The target is a DUF1488 domain-containing protein from Enterobacterales.

Target sequence: MNQSIQFPDRESWLVENKVVLFPVMIDGMLFDCQISENELIERFGNGEGILLFKKNRWDIEDEFEELVAEYELSTLHPYYSLSMAV

Starting minibinder sequence: SLEEEIEELLEEIDEAIEEVAEKHPEKAEEIDNARSFLSNLERNFEDKIGSAEQIYKNAQKHYEEVKKLL

Predicted starting complex, target first:
Amino acid sequence: MNQSIQFPDRESWLVENKVVLFPVMIDGMLFDCQISENELIERFGNGEGILLFKKNRWDIEDEFEELVAEYELSTLHPYYSLSMAV
Amino acid sequence: SLEEEIEELLEEIDEAIEEVAEKHPEKAEEIDNARSFLSNLERNFEDKIGSAEQIYKNAQKHYEEVKKLL
Repeated sequence: MNQSIQFPDRESWLVENKVVLFPVMIDGMLFDCQISENELIERFGNGEGILLFKKNRWDIEDEFEELVAEYELSTLHPYYSLSMAV
Repeated sequence: SLEEEIEELLEEIDEAIEEVAEKHPEKAEEIDNARSFLSNLERNFEDKIGSAEQIYKNAQKHYEEVKKLL
């Protein structure tokens, strides 16, 4: 059965953890995704996390789409993140 | 109704998380994560995002996982 995966065009910056929080809609329900400033810098070069996210949104969403297809959230990990993968 | 069952289940999950917090304060990270997942289910239910069937299914899974922390 195919999943419906869509990313709404919104995001927010979580200062305490230095992460970008953004939603994903999976089969009509919303869930959280997080990508850290360090992860953004490592992938896309030096810059502010929120700006790096906005500039590279398509590539980031493509990568998270793969996570959503392979993993389910749990009590121990209530958001999608790149650390879920290998 | 399914909505009434969801309301009851979400309340049961909240009570179970509080019981984990009382019995196992050392599991602070697990407790915080469980509350975050519950908050996500509540937002979907309250804002009428997603089907009641999907919310119920996810809530059942979460309840089983929270109970394992007891």

However plausible they look, the structures and binding effects described here were all computed, not measured.

The first mutant changed the binder's valine 66 to histidine, and the bottom line was poorer predicted binding. Val66, in helix 3, had only grazed the target's Thr75, and with histidine the complex could not be modelled reliably. So slight a contact hardly explained the loss, and the starting design was kept.

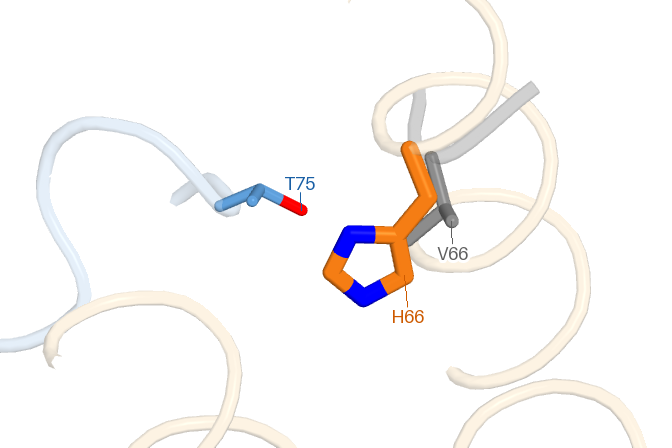
Valine 66 to histidine beside the target's Thr75, with the old side chain gray, the new one orange and the target's residues blue. In every panel, a dashed line is a polar contact in that particular model; only those that persist from model to model count as bonds in the text.

The next mutant paired asparagine 44 to valine with glycine 50 to leucine, and the prediction was much reduced binding. Asn44, in helix 2, had touched the target's Met29 and hydrogen-bonded to the backbone of its Leu30. Gly50, in the following loop, had made a backbone-to-backbone hydrogen bond with the target's Gly28. No dependable pose emerged, and either edit could have been responsible.

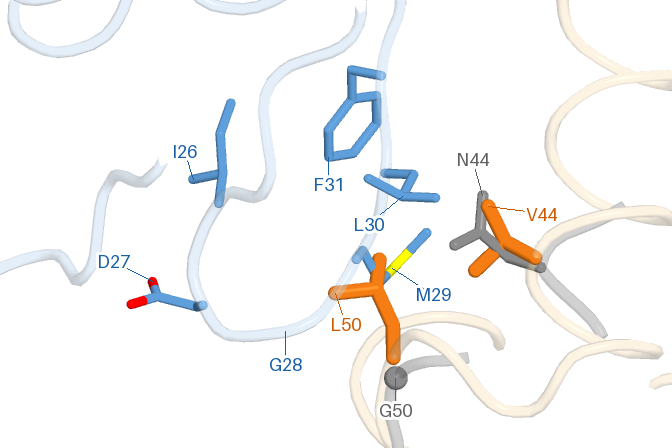
Asparagine 44 to valine and glycine 50 to leucine, laid onto the earlier pose, with target residues Ile26 to Phe31.

After glycine 50 to valine alone, the predicted affinity was lower and the binder's placement uncertain. Glycine allows close approaches and backbone angles that a branched residue resists, so the loop probably needed it to meet the target's Gly28.

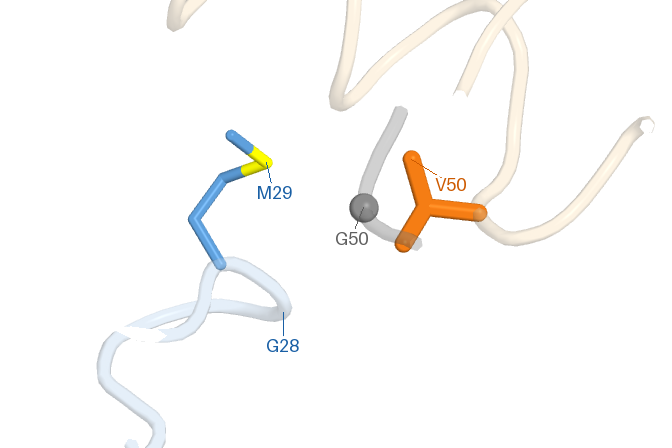
Glycine 50 to valine near the target's Gly28 and Met29.

With glycine 50 to glutamate and glutamate 65 to proline together, the modelled complex weakened greatly and had no trustworthy geometry. Glu65, in helix 3, had rested against the target's Ser74 and hydrogen-bonded to the side chain and backbone of its Thr75. Proline cannot do that and tends to break helices, though losing the loop glycine may have mattered as much.

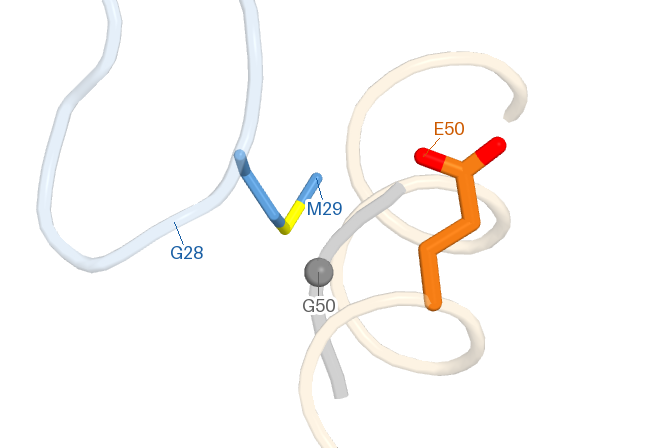
Glycine 50 to glutamate, laid onto the earlier pose, near the target's Gly28 and Met29.

For valine 66 to asparagine, the verdict was far poorer predicted binding, with no clear docking position. Both polar replacements had now fared badly at a site that scarcely reached the target's Thr75, suggesting that the hydrophobic valine helped hold the binder's own helices together.

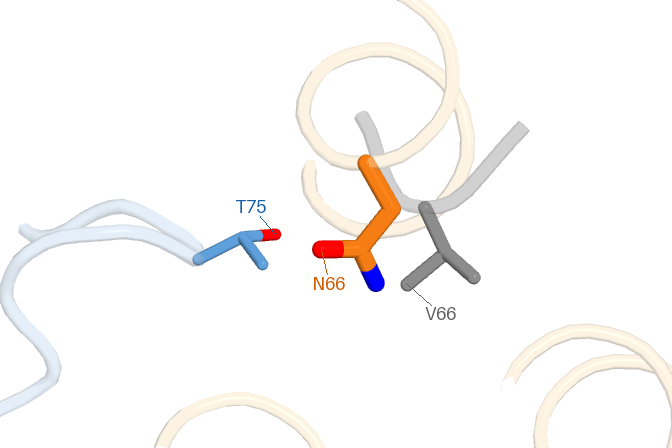
Valine 66 to asparagine, laid onto the earlier pose, beside the target's Thr75.

Phenylalanine 37 to histidine came with asparagine 58 to serine, and the predicted call was sharply reduced binding. Phe37, in helix 2, had lain against the target's Leu73 and Pro78, and Asn58, in helix 3, against its Met29. The mutant could not be placed with confidence. A more polar ring and a shorter side chain might each have covered these hydrophobic residues less well.

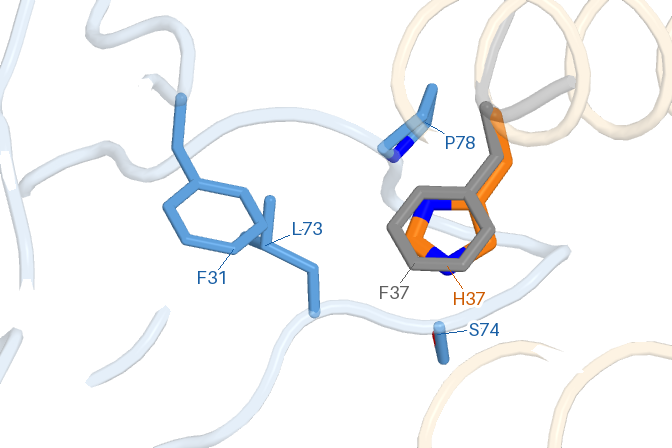
Phenylalanine 37 to histidine among the target's Phe31, Leu73, Ser74 and Pro78.

After asparagine 44 to histidine, the computed affinity was much lower and the pose unresolved. Histidine can form hydrogen bonds too, but its bulkier ring presumably could not reproduce the amide's fit against the backbone of the target's Leu30.

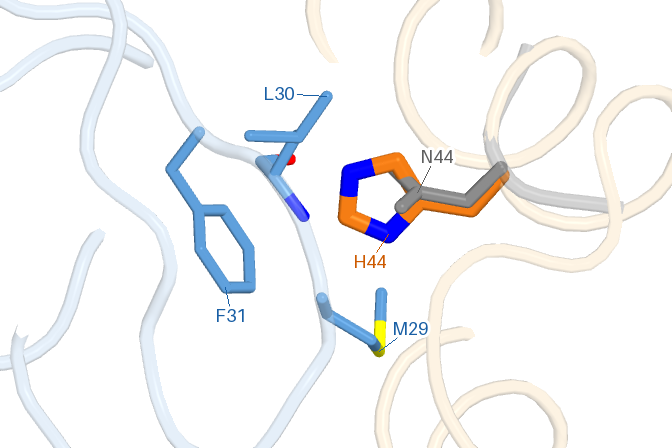
Asparagine 44 to histidine, laid onto the earlier pose, by the target's Met29, Leu30 and Phe31.

Owing to alanine 34 to arginine, the predicted complex weakened severely. Ala34, in helix 2, had just brushed the target's Thr75, and the arginine mutant found no convincing pose. There may have been too little room for a long, charged side chain.

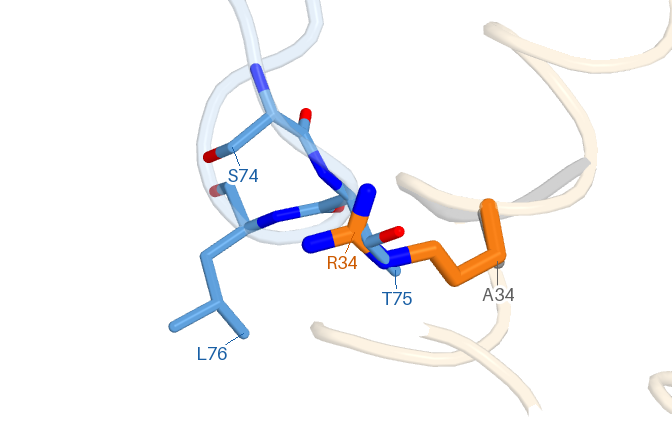
Alanine 34 to arginine, laid onto the earlier pose, near the target's Ser74, Thr75 and Leu76.

The bottom line on alanine 34 to leucine with lysine 61 to isoleucine was much poorer predicted binding. Lys61, in helix 3, had formed a salt bridge with the target's Glu72 and a hydrogen bond to the backbone of its Leu73. Isoleucine can supply neither, and leucine may have crowded position 34, but the model was too uncertain to separate the two.

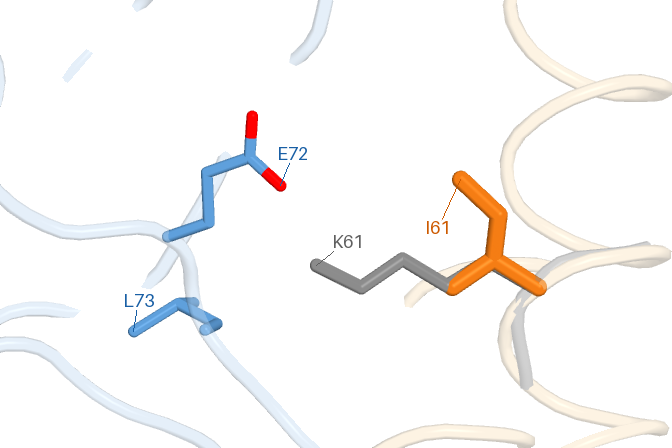
Lysine 61 to isoleucine, laid onto the earlier pose, beside the target's Glu72 and Leu73.

Asparagine 44 to alanine was predicted to reduce binding drastically, again without a reliable pose. Since a smaller residue had fared as badly as a larger one, crowding could not be the whole story. The likelier need was for an amide of just this length to reach the backbone of the target's Leu30. The starting design remained the best design so far.

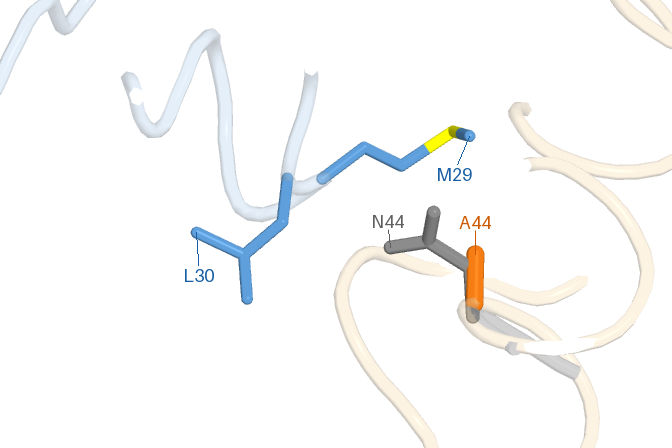
Asparagine 44 to alanine, laid onto the earlier pose, by the target's Met29 and Leu30.

After asparagine 58 to tyrosine, the predicted affinity was much higher, and this mutant became the best design so far. Where asparagine had reached only the target's Met29, the tyrosine also met its Phe31. Methionine and phenylalanine both make good partners for an aromatic ring, so better cover of this hydrophobic patch was the likely cause. The binder's Phe37 also gained contact with the target's Ser74, while its Glu65 lost the hydrogen bonds to the target's Thr75.

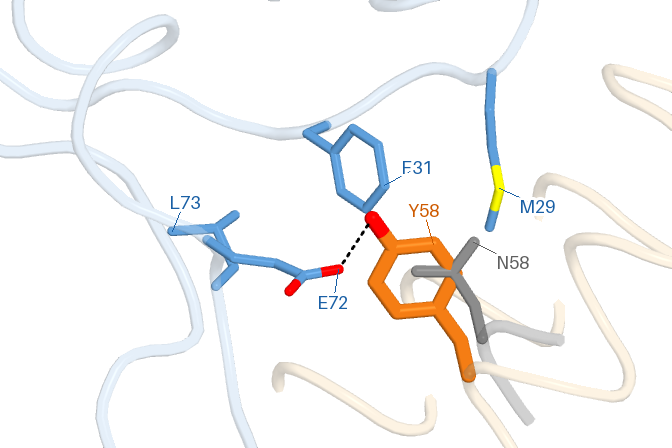
Asparagine 58 to tyrosine among the target's Met29, Phe31, Glu72 and Leu73.

With glutamine 54 to lysine, in helix 3, the modelled complex stayed about as strong as before, and the edit was not kept. Lysine preserved the hydrogen bond to the backbone of the target's Asp27 and leaned on its Met29, so either long polar residue seemed to serve. Elsewhere, the binder's Arg43 lost its salt bridge to the target's Asp32, and its Ile49 and Gly50 lost their hold on the target's Met29 and Gly28, with no evident net cost.

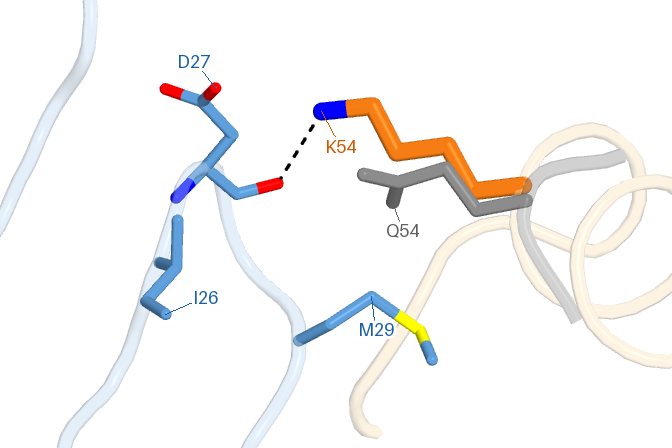
Glutamine 54 to lysine near the target's Ile26, Asp27 and Met29.

For serine 36 to isoleucine, the upshot was improved predicted binding, and the edit joined Tyr58 in the best design so far. Ser36, in helix 2, had touched only the target's Pro78, whereas isoleucine spanned both Pro78 and Tyr79. A larger aliphatic side chain probably suited these two rings better than a small hydroxyl did.

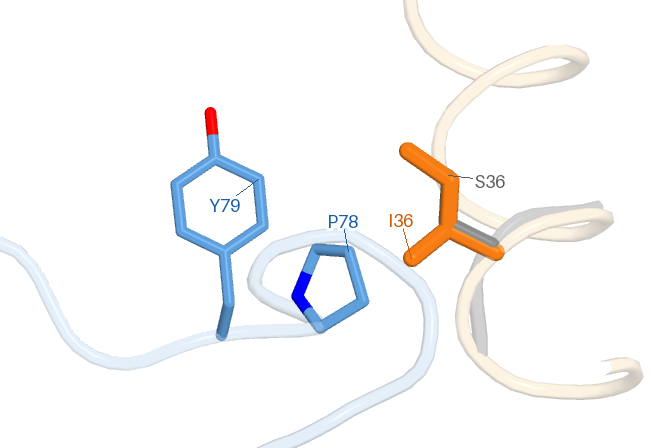
Serine 36 to isoleucine against the target's Pro78 and Tyr79.

Leucine 41 to methionine drew a prediction of reduced binding and was dropped. Leu41, in helix 2, had hardly reached the target's Met29. Methionine made fuller contact with it, and the binder's Glu65 recovered its hydrogen bonds to the target's Thr75. Those gains did not explain the outcome; perhaps leucine was the better support for the binder's own core.

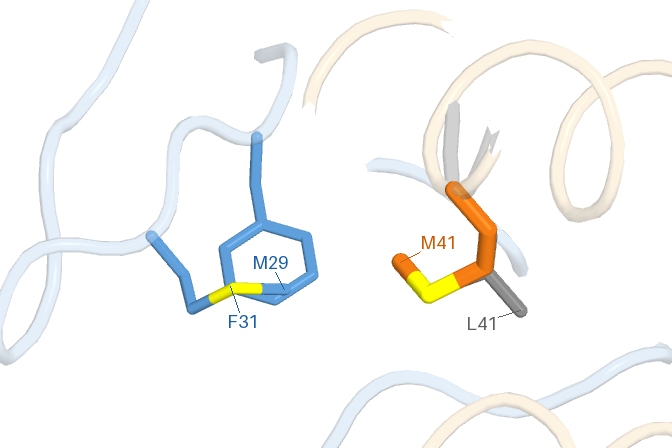
Leucine 41 to methionine near the target's Met29 and Phe31.

After isoleucine 55 to tyrosine, the computed affinity was far lower than that of the best design so far. Both side chains lay against the target's Met29 from helix 3, but the surroundings shifted. The binder's Phe37 left the target's Ser74, and its Asn40 left the target's Phe31. Its Glu65 traded close contact with the target's Thr75 for contact with Ser74 and a hydrogen bond to the Thr75 backbone. The ring had probably been too bulky here and nudged the helices out of position.

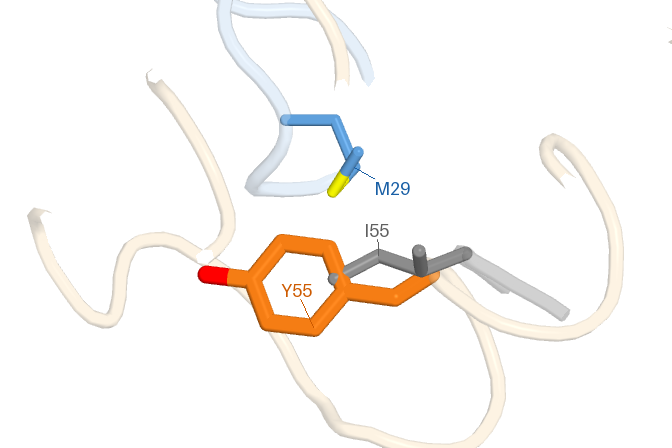
Isoleucine 55 to tyrosine against the target's Met29.

Owing to the pair alanine 34 to threonine and phenylalanine 37 to serine, the predicted complex weakened, and neither edit was kept. Both new residues touched the target's Thr75 and hydrogen-bonded to its backbone, and the binder's Lys61 and Glu65 gained backbone bonds along the same target loop. But position 37 no longer covered the target's Leu73, Ser74 and Pro78. The binder's Asn40 also lost the target's Leu30 and Phe31, and its Asn44 lay less closely against Leu30. The new hydrogen bonds apparently did not repay these losses, though the two edits could not be judged separately.

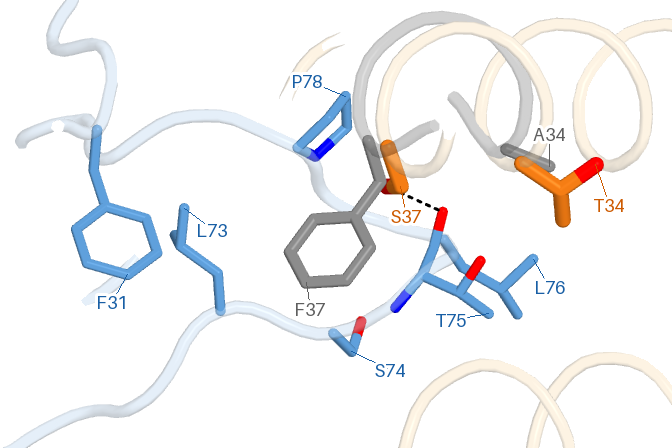
Alanine 34 to threonine and phenylalanine 37 to serine, with the target's Phe31, Leu73 to Leu76, and Pro78.

The verdict on tyrosine 58 to valine was poorer predicted binding, so the tyrosine stayed. Valine kept the contact with the target's Met29 but fell short of its Phe31, and the return of hydrogen bonds from the binder's Glu65 to the target's Thr75 did not compensate. Hydrophobicity alone seemed insufficient without the reach of the ring.

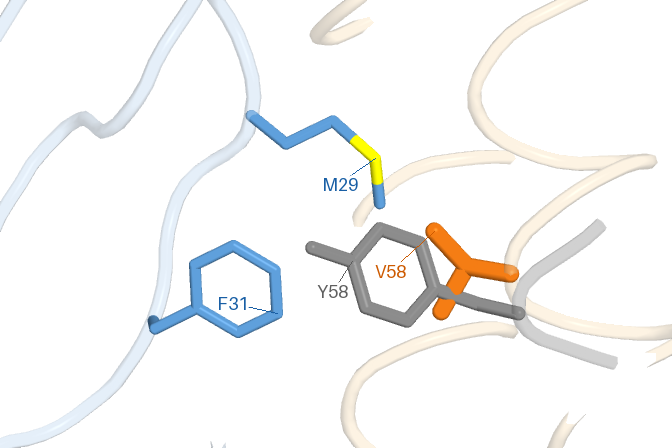
Tyrosine 58 to valine by the target's Met29 and Phe31.

Asparagine 40 to threonine with asparagine 44 to valine was predicted to cut binding heavily, and no credible pose remained. From neighbouring turns of helix 2, both amides had hydrogen-bonded to the backbone of the target's Leu30, with Asn40 also touching its Phe31. Given the earlier results at position 44, the valine might have accounted for the loss by itself.

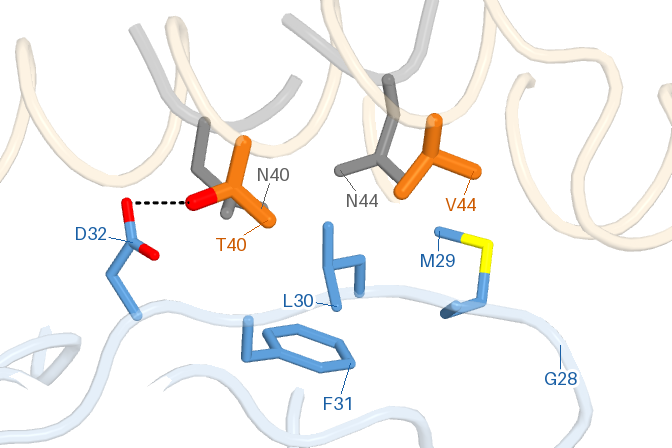
Asparagine 40 to threonine and asparagine 44 to valine along target residues Gly28 to Asp32.

After phenylalanine 37 to tyrosine with asparagine 40 to isoleucine, the predicted affinity was higher, and both edits were kept. Tyr37 stayed against the target's Ser74 and Pro78 but no longer touched its Leu73. Ile40 gave up the hydrogen bond to the target's Leu30 backbone while keeping contact with its Phe31. In this model the binder's Arg43 bonded to that backbone alongside Asn44. A hydrophobic neighbour may have suited the target's Phe31 better, but the gain could only be credited to the pair.

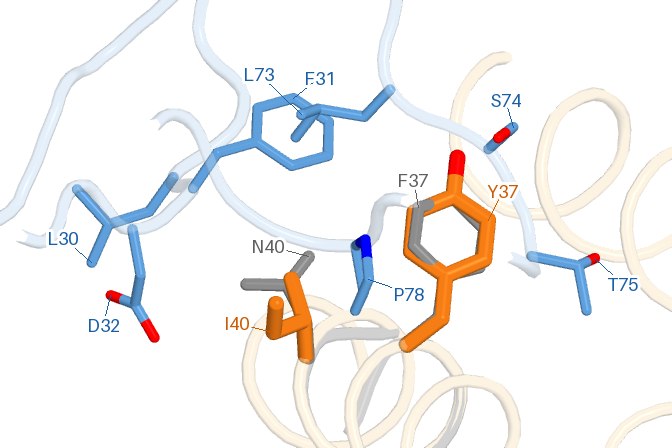
Phenylalanine 37 to tyrosine and asparagine 40 to isoleucine, with target residues Leu30 to Asp32, Leu73 to Thr75, and Pro78.

That mutant was the best overall, carrying Ile36, Tyr37, Ile40 and Tyr58. Its interface was modelled with confidence, and its predicted binding was far better than that of the starting design.

Final sequence: SLEEEIEELLEEIDEAIEEVAEKHPEKAEEIDNARIYLSILERNFEDKIGSAEQIYKYAQKHYEEVKKLL

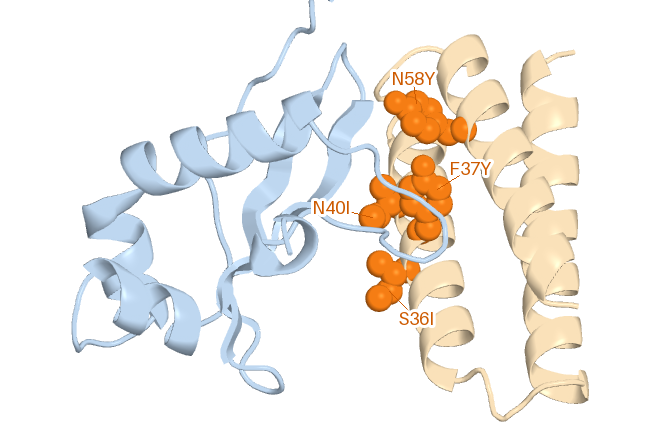
The whole final complex, with the target pale blue, the binder pale orange and the side chains that differ from the start as orange spheres.

Taken together, the predictions favored hydrophobic cover of two patches on this target. The strand bearing its Met29 and Phe31 was best served by a large aromatic at binder position 58 and a compact aliphatic at 55, with isoleucine accepted at 40. The loop bearing its Ser74, Pro78 and Tyr79 suited isoleucine at binder position 36 and phenylalanine or tyrosine at 37.

Around these patches, the models favored keeping the binder's Asn44 for the target's Leu30 backbone and its Gly50 for the target's Gly28, while position 54 took glutamine or lysine. The final interface also retained salt bridges from the binder's Arg43 and Lys61 to the target's Asp32 and Glu72, and hydrogen bonds from its Asn33, His62 and Glu65 to the target's Thr75 and Leu76, though none of these binder residues was edited alone.

The predictions argued against replacing the binder's Asn44 or Gly50, adding bulk at 34 or 55, putting methionine at 41, shrinking 58 or making 66 polar. Extra hydrogen bonds to the target's Thr75 were no dependable guide to predicted affinity, and did not make up for lost aromatic contact.